The target is acyl carrier protein.

Target sequence: MATTSTTLSKLRTVLTEHIGLDQQTVSGAGDSSLTELGVDSIGVIELEKELFEPHGVDMPEEAPTMTITQIAAYLDGATRSED

Starting nanobody, numbered sequentially along the chain: QVQLQESGGGLVQAGGSLRLSCAVSGSNFIAYLIGWYRQAPGKQREFVASILPEGFALYRDSVKGRFTISRDNAKNTVYLQMNSLKPEDTAVYYCNALDVESVYRGTVEDYWGQGTQVTVSS

Modelled complex:
């Protein structure tokens, strides 16, 4: 059964507001990796802190090469158990 | 129609090992993030581990280093190798398949198995 996901939107917000990427770039970038968007190691640490740590999971070491859709899917999966 | 079948549960002594399997049928296996979840009596279902088609794995902190998730795309099967088992790992373990592309569209489209019991005695 399909439910609403806001996780990709939250990821885009962190990318623009905390990391400083251009909003146009982020809104069209579902299949772009963090590396392709120009996110550096400080940005990856901030993403982990904002999005992964609250749920008791680490980002995978491969995260910079994953698309932002894949990262959002991981987060949706990790939060499926939280009501 | 996606169908998931778990197997490999059972009773094991603390410190022991089990290997769970999740066979996925009825759709394009490589479209899915496959995850393991567990639910102990009186508790909410909790995330354990997940794996993308590319083999990139995510783990709950409390199982990292003890559990290993893997997938065999040729057999449409995902495994959870559970080592150094503790009584706290006792739960029904469920497999889940989440359509990665649905997330781009703003939805979570996923499918659940019926679960397999794991009991770890002290």
């Amino acid at each position: 059964m399909a439910t609403t996901s806001t996780t990709l939107s939250k990821l885009r917000t962190v990318l623009t507001e905390h990391i400083g990427l251009d909003q146009q770039t982020v809104s069209g970038a579902g299949d772009s990796s963090l590396t392709e968007l120009g996110v550096d190691s400080i940005g990856v640490i901030e993403l982990e802190k904002e999005l992964f740590e609250p749920h008791g999971v680490d980002m995978p070491e491969e995260a910079p090469t994953m698309t932002i859709t894949q990262i959002a899917a991981y987060l949706d999966g990790a939060t499926r158990s939280e009501d | 129609q996606v169908q998931l079948q778990e197997s490999g549960g059972g009773l094991v002594q603390a410190g022991g090992s089990l290997r769970l399997s999740c066979a996925v049928s009825g759709s394009n296996f490589i479209a899915y993030l496959i995850g393991w979840y567990r639910q102990a009596p009186g508790k909410q279902r909790e995330f354990v581990a997940s794996i993308l088609p590319e083999g990139f794995a995510l783990y709950r902190d409390s199982v990292k280093g003890r559990f290993t998730i893997s997938r065999d795309n040729a057999k449409n099967t995902v495994y959870l190798q559970m080592n150094s088992l503790k009584p706290e790992d006792t739960a029904v373990y469920y497999c889940n398949a989440l359509d990665v592309e649905s997330v781009y569209r703003g939805t979570v489209e996923d499918y659940w198995g019926q679960g397999t019991q794991v009991t770890v005695s002290s």

All structures and binding effects here were computed, so read them as predictions rather than measurements.

### Mutant 1

The binder received p.Leu33Met in CDR1, with p.Ser50Asp and p.Leu58Phe in CDR2. Leu33 had rested against target Ala73 and Tyr74, Ser50 had grazed Tyr74, and Leu58 had met Phe52, Val57, Pro60 and Tyr74. The binder bearing these mutations was predicted to engage the target less tightly than the reference, the best design so far.

It docked differently, with all three new residues around target Ser41. Crowding and added charge near target Tyr74 may have disfavored the original pose.

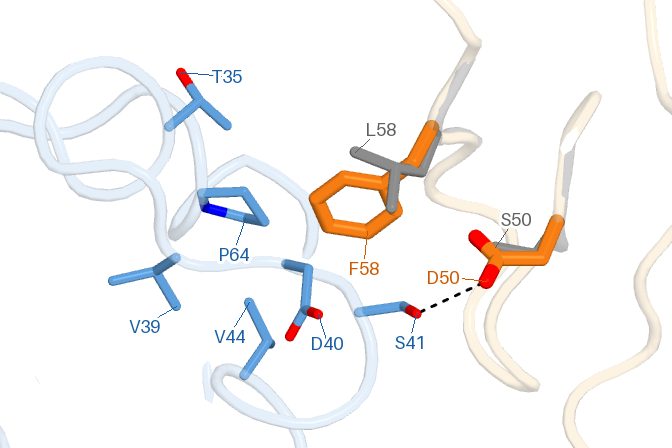
Mutations p.Leu58Phe and p.Ser50Asp near target Asp40, Ser41 and Val44, with the old binder laid onto the new pose (old side chains gray, new orange, target residues blue). Throughout, dashed lines are the polar contacts of just the one model drawn; only those that persist from model to model count as bonds in the text.

### Mutant 2

Here p.Leu52Ile (CDR2) accompanied p.Tyr104Gln (CDR3). Leu52 had touched target Gln70 and Tyr74, and Tyr104 target Gly30. Once both were in the sequence, predicted affinity was essentially unchanged.

Ile52 met target Met66 and Tyr74, while Gln104 hydrogen-bonded to target Asp31 and Thr69. Those bonds may only have repaid the cost of shedding water.

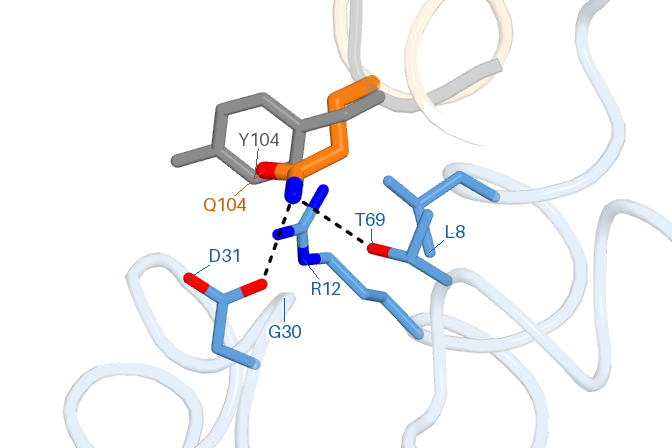
Mutation p.Tyr104Gln beside target Gly30, Asp31 and Thr69.

### Mutant 3

Mutations p.Ala57Pro (CDR2) and p.Thr107Glu (CDR3) replaced residues that skimmed the target, Ala57 at Pro60 and Tyr74, Thr107 along Ala2 to Ser5. Their predicted status was affinity retained from the reference.

Both replacements stayed peripheral, which probably explained the tolerance.

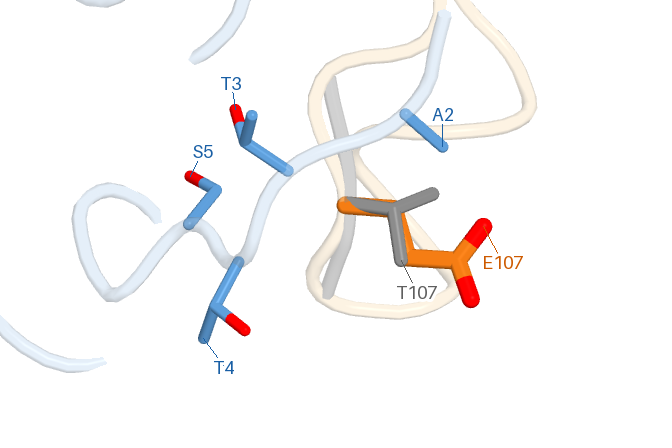
Mutation p.Thr107Glu alongside target Ala2 to Ser5.

### Mutant 4

This paired p.Tyr104Gln with p.Thr107Glu, replacing the ring on target Gly30 and the threonine near the target's N-terminus. With both, modelled binding came out about equal to the reference.

Gln104 again bonded to target Asp31 and Thr69, while Glu107 made only glancing contact.

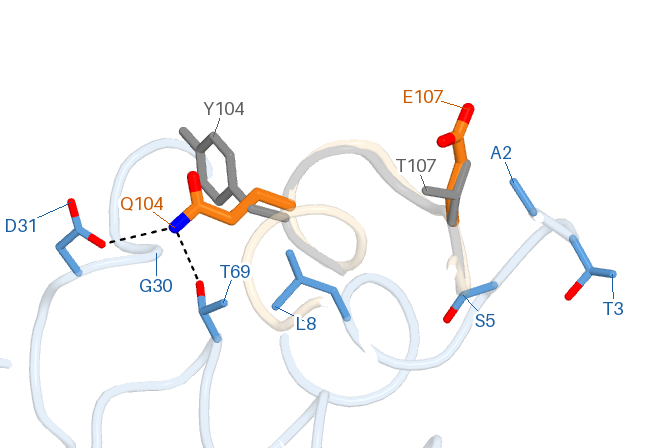
Mutations p.Tyr104Gln and p.Thr107Glu with target Ser5, Asp31 and Thr69.

### Mutant 5

CDR3 took p.Thr107Leu and p.Val108His. Beside the peripheral Thr107, Val108 had lain against target Asp76 and Arg80 and made a backbone hydrogen bond to Thr3. Against the reference, these were predicted to leave binding about the same.

Leu107 reached target Ala2. His108 kept the backbone bond and added hydrogen bonds to target Asp76 and Arg80, perhaps too exposed to water to pay off.

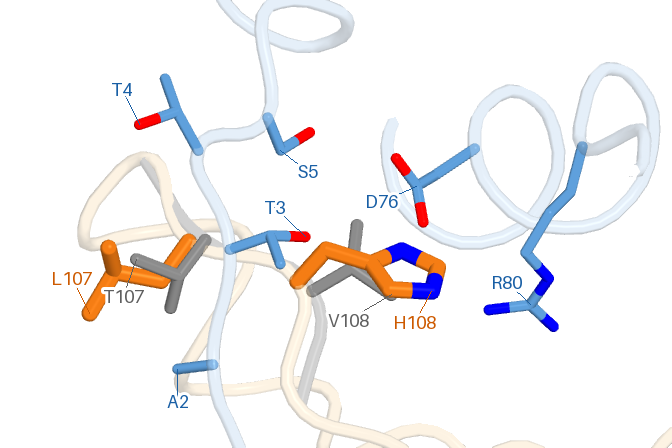
Mutations p.Val108His and p.Thr107Leu with target Ala2, Asp76 and Arg80.

### Mutant 6

Here p.Phe56Gln joined p.Thr107Gln at the interface's edge. Phe56, in CDR2, had covered target Glu62 and Met66, its backbone bonding to Tyr74. This binder was predicted to hold the target less tightly than the reference.

Gln56 kept those partners and Gln107 touched target Ala2, so the contacts offered no clear explanation. Since position 107 had tolerated other residues, losing the aromatic ring seemed the likelier cause.

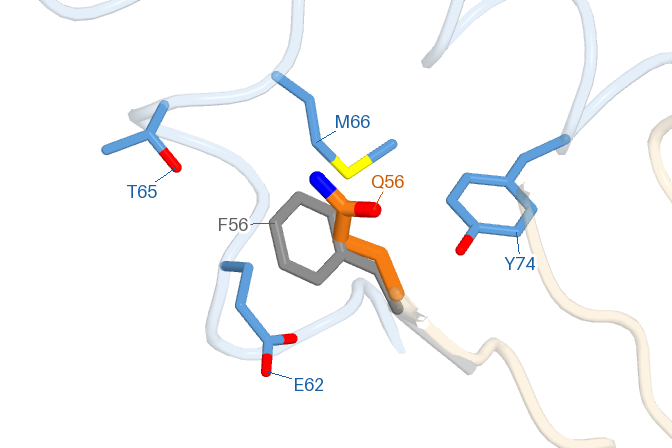
Mutation p.Phe56Gln beside target Glu62, Met66 and Tyr74.

### Mutant 7

CDR3 received p.Gly106Ser and p.Asp110Gln. Gly106 had bonded backbone to backbone with target Ser5, and Asp110 had formed a salt bridge with target Arg80. With both in place, expected affinity was far lower.

No reliable docking emerged. Glutamine cannot form that salt bridge, a plausible cause, although neither mutation was tested alone.

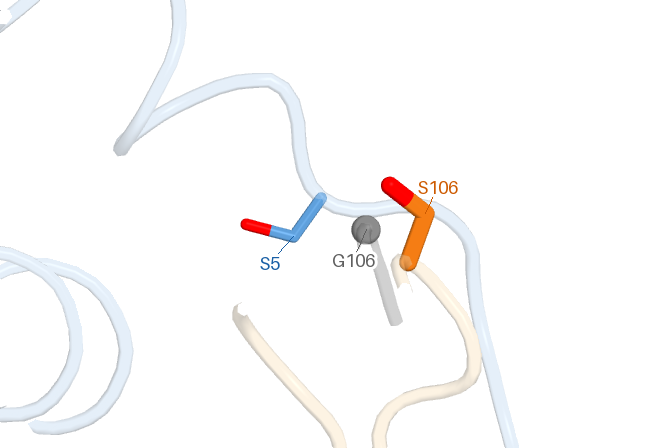
Mutation p.Gly106Ser near target Ser5, with the mutant laid onto the reference's pose.

### Mutant 8

Next came p.Leu98Lys and p.Thr107Ser, both in CDR3. Leu98 had leaned on target Asp76, while Thr107 had brushed the N-terminal tail. Their predicted status was affinity greatly diminished versus the reference.

Lys98 sat near the like-charged target Arg80, and the binder's backbone bonds to target Thr3 and Ser5 disappeared. Repulsion may have displaced the loop, though Ser107 could have contributed.

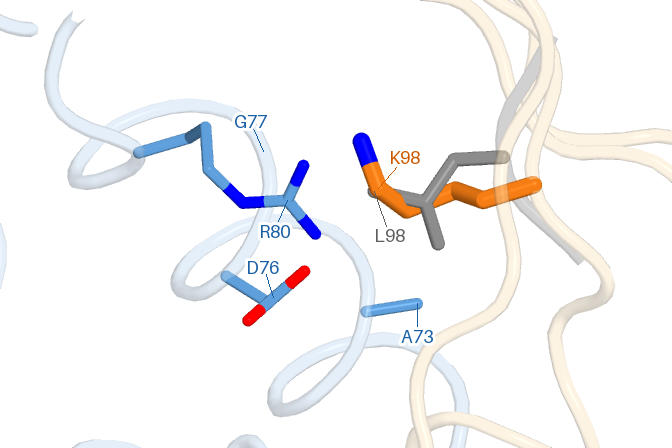
Mutation p.Leu98Lys near target Asp76 and Arg80.

### Mutant 9

CDR2 took p.Pro53Ala and p.Ala57Thr. Pro53 had no persistent target contact, and Ala57 had grazed target Pro60 and Tyr74. With these, computed binding came out level with the reference.

Ala53 stayed clear of the target. Thr57 bonded to target Tyr74 through its backbone, suggesting its side chain mattered little.

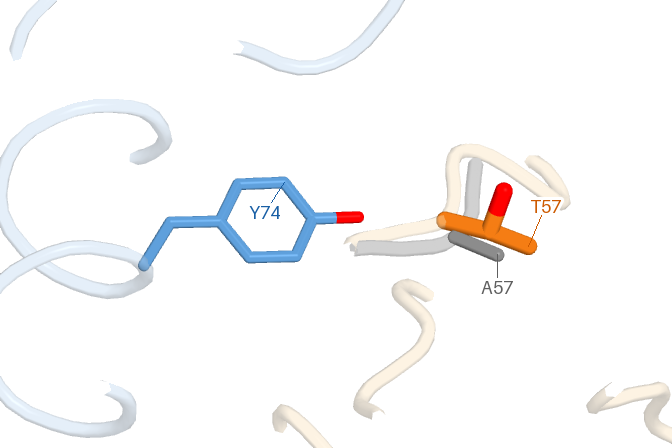
Mutation p.Ala57Thr beside target Tyr74.

### Mutant 10

This combined p.Tyr104Gln and p.Thr107Glu with p.Glu109Ile. The old CDR3 residues had touched target Gly30, the tail (lightly) and Ala2, respectively. Against the reference, the trio was predicted to make no appreciable difference.

Gln104 repeated its hydrogen bonds, Ile109 retained target Ala2, and Val108 gained target Ser5. Position 109 apparently did not need its charge.

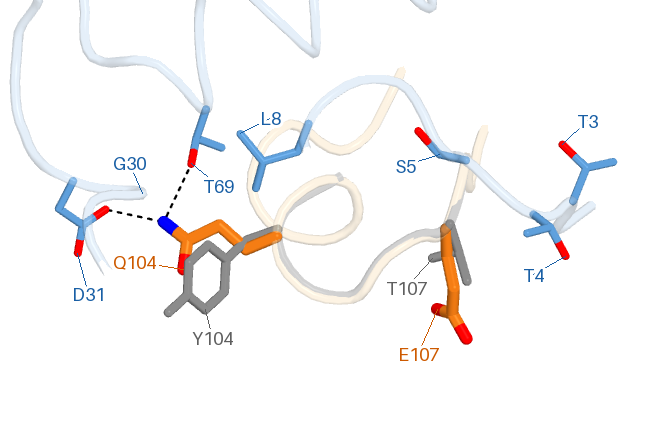
Mutations p.Tyr104Gln and p.Thr107Glu with target Thr3, Asp31 and Thr69.

### Mutant 11

This brought together p.Leu52Ile, p.Ala57Pro and p.Glu109Ile. Leu52 had contacted target Gln70 and Tyr74, Ala57 had skimmed Pro60 and Tyr74, and Glu109 had touched Ala2. The binder bearing all three was predicted to engage more tightly and became the reference.

Ile52 lay against target Met66 and Tyr74, Pro57 remained marginal, and Ile109 kept target Ala2. Binder Tyr37 and Val108 picked up target Gly77 and Ser5, respectively. Each mutation had appeared in a neutral mutant, so small effects may have accumulated, perhaps including a stiffer CDR2 and less negative charge facing an acidic target.

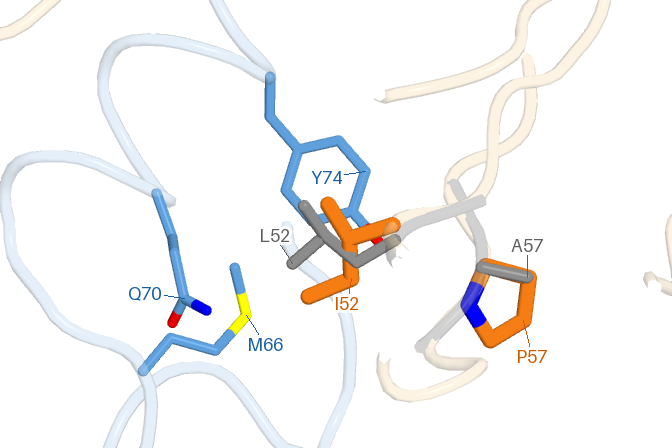
Mutations p.Leu52Ile and p.Ala57Pro near target Met66, Gln70 and Tyr74.

### Mutant 12

The new reference received p.Leu58Ala and p.Tyr104Gln. Leu58 had nestled among target Phe52, Val57, Met59 and Tyr74, while Tyr104 had rested on target Gly30. Once both were present, predicted affinity was higher, and both were carried forward.

Ala58 contacted target Pro60 and Tyr74, whereas Gln104 only brushed the target. Fewer contacts hardly explained a gain, but a smaller residue 58 may have let CDR2 settle better, consistent with the bulky phenylalanine in mutant 1.

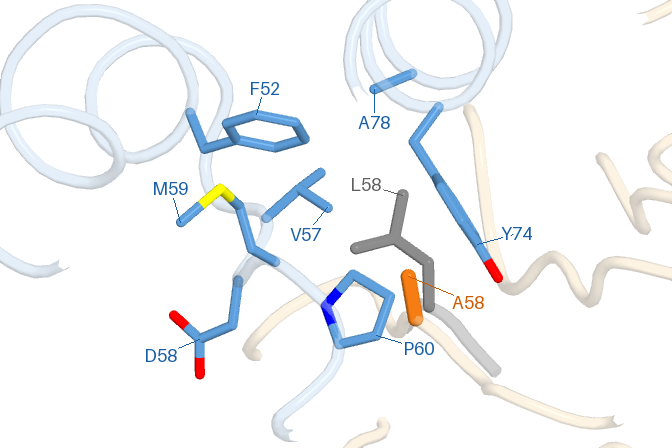
Mutation p.Leu58Ala among target Phe52, Val57, Pro60 and Tyr74.

### Mutant 13

Next were p.Pro53Ala and p.Thr107Glu. Pro53 still lacked a lasting target contact, while Thr107 now rested against target Ala2. Their predicted status was affinity improved over the reference, and both were kept.

Neither new residue made substantial contact, but Ile52 gained target Gln70 and Gln104 hydrogen-bonded to target Thr69. Both mutations had appeared in neutral mutants, so the benefit was probably indirect and dependent on the accumulated changes.

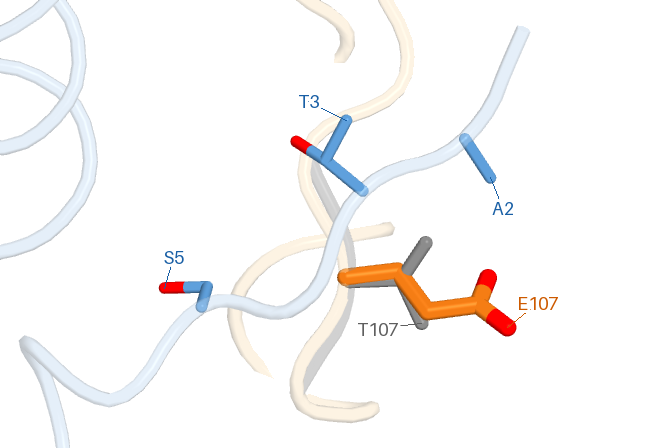
Mutation p.Thr107Glu near target Ala2, Thr3 and Ser5.

### Mutant 14

CDR3 took p.Val103Ile and p.Gly106Asn. Val103 had covered target Ala72 and Ala73, and Gly106 had bonded to the backbone of target Ser5. With these, modelled binding came out about equal, and the reference stood.

Ile103 met target Ala73 and Asp76, and Asn106 preserved the backbone bond. Glycine thus appeared dispensable, pointing further toward the loss of Asp110 in mutant 7.

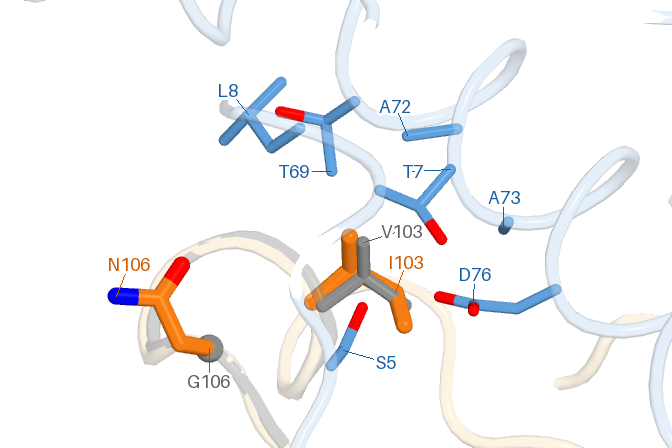
Mutations p.Val103Ile and p.Gly106Asn with target Ser5, Ala73 and Asp76.

### Mutant 15

CDR3 received p.Leu98Ile, p.Gln104Trp and p.Val108Ile. Leu98 had touched target Asp76, and Gln104 had bonded to Asp31 and Thr69. Val108 had contacted target Ser5, Asp76 and Arg80, its backbone bonding to Thr3. Against the reference, these were predicted to leave a poorer binder.

Ile98 shifted to target Arg80, Trp104 spread over Leu8, Gly30, Ile68 and Thr69, and Ile108 retained only faint contacts. Both backbone bonds to the target's tail vanished, suggesting that the changed shapes together unseated the loop.

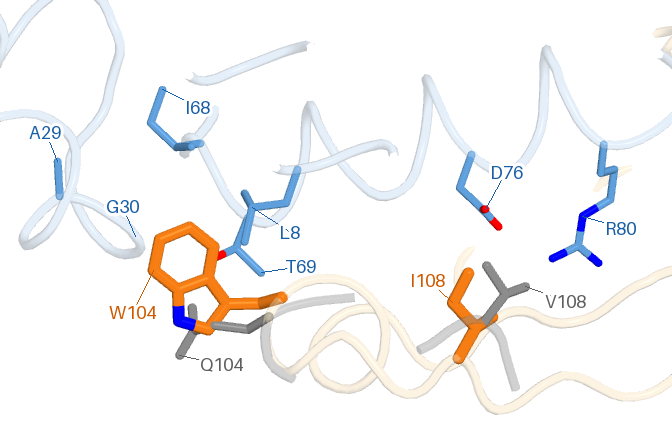
Mutations p.Gln104Trp and p.Val108Ile with target Leu8, Thr69, Asp76 and Arg80.

### Mutant 16

This combined p.Leu33Phe, p.Ser50Leu and p.Leu98Ala. Leu33 had sat on target Ala73 and Tyr74, Ser50 had grazed Tyr74, and Leu98 had met Asp76. The binder bearing them was predicted to engage far less tightly than the reference.

Phe33 retained only target Ala73, Leu50 pressed on Tyr74, and Ala98 scarcely reached Arg80. Binder Tyr37, Phe47 and Ile52 each lost a contact. Extra bulk beside a new gap plausibly spoiled the fit against the target's helix.

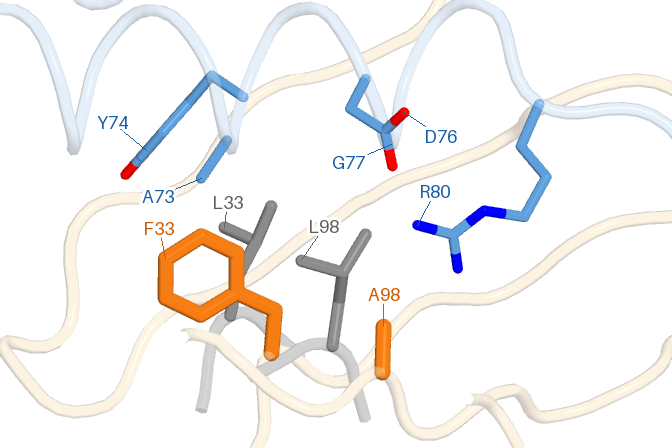
Mutations p.Leu33Phe and p.Leu98Ala along target Ala73 to Arg80.

### What the predictions favor

The best design was mutant 13, predicted to bind far better than the start. It carried p.Leu52Ile, p.Pro53Ala, p.Ala57Pro, p.Leu58Ala, p.Tyr104Gln, p.Thr107Glu and p.Glu109Ile.

Final sequence: QVQLQESGGGLVQAGGSLRLSCAVSGSNFIAYLIGWYRQAPGKQREFVASIIAEGFPAYRDSVKGRFTISRDNAKNTVYLQMNSLKPEDTAVYYCNALDVESVQRGEVIDYWGQGTQVTVSS

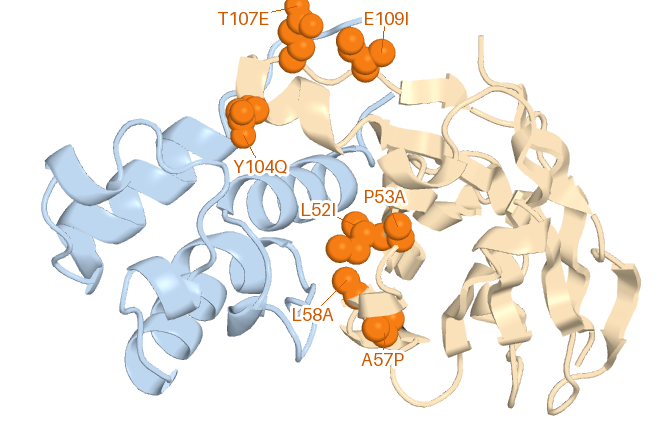
The whole final complex, with the target pale blue, the binder pale orange and side chains that differ from the start as orange spheres.

The predictions favored a snug, largely nonpolar face against the target's helix from Gln70 to Arg80, supplied by binder Leu33, Tyr37, Phe47, Ile52, Leu98, Val100 and Val103. In CDR2 they favored an aromatic residue 56 over target Met66 and small residues at 50 and 58 near target Tyr74. In CDR3 they favored acidic Asp110 opposite target Arg80, polar Gln104 by target Asp31 and Thr69, and backbone bonds from 106 and 108 to target Ser5 and Thr3. Binder positions 53, 57, 107 and 109 offered room for tuning.

Since mutations always came in groups, the warnings remain inferences: avoid positive charge near target Arg80, removing Asp110, replacing Leu98, enlarging binder positions 33 and 50, and CDR3 changes that detach the target's tail.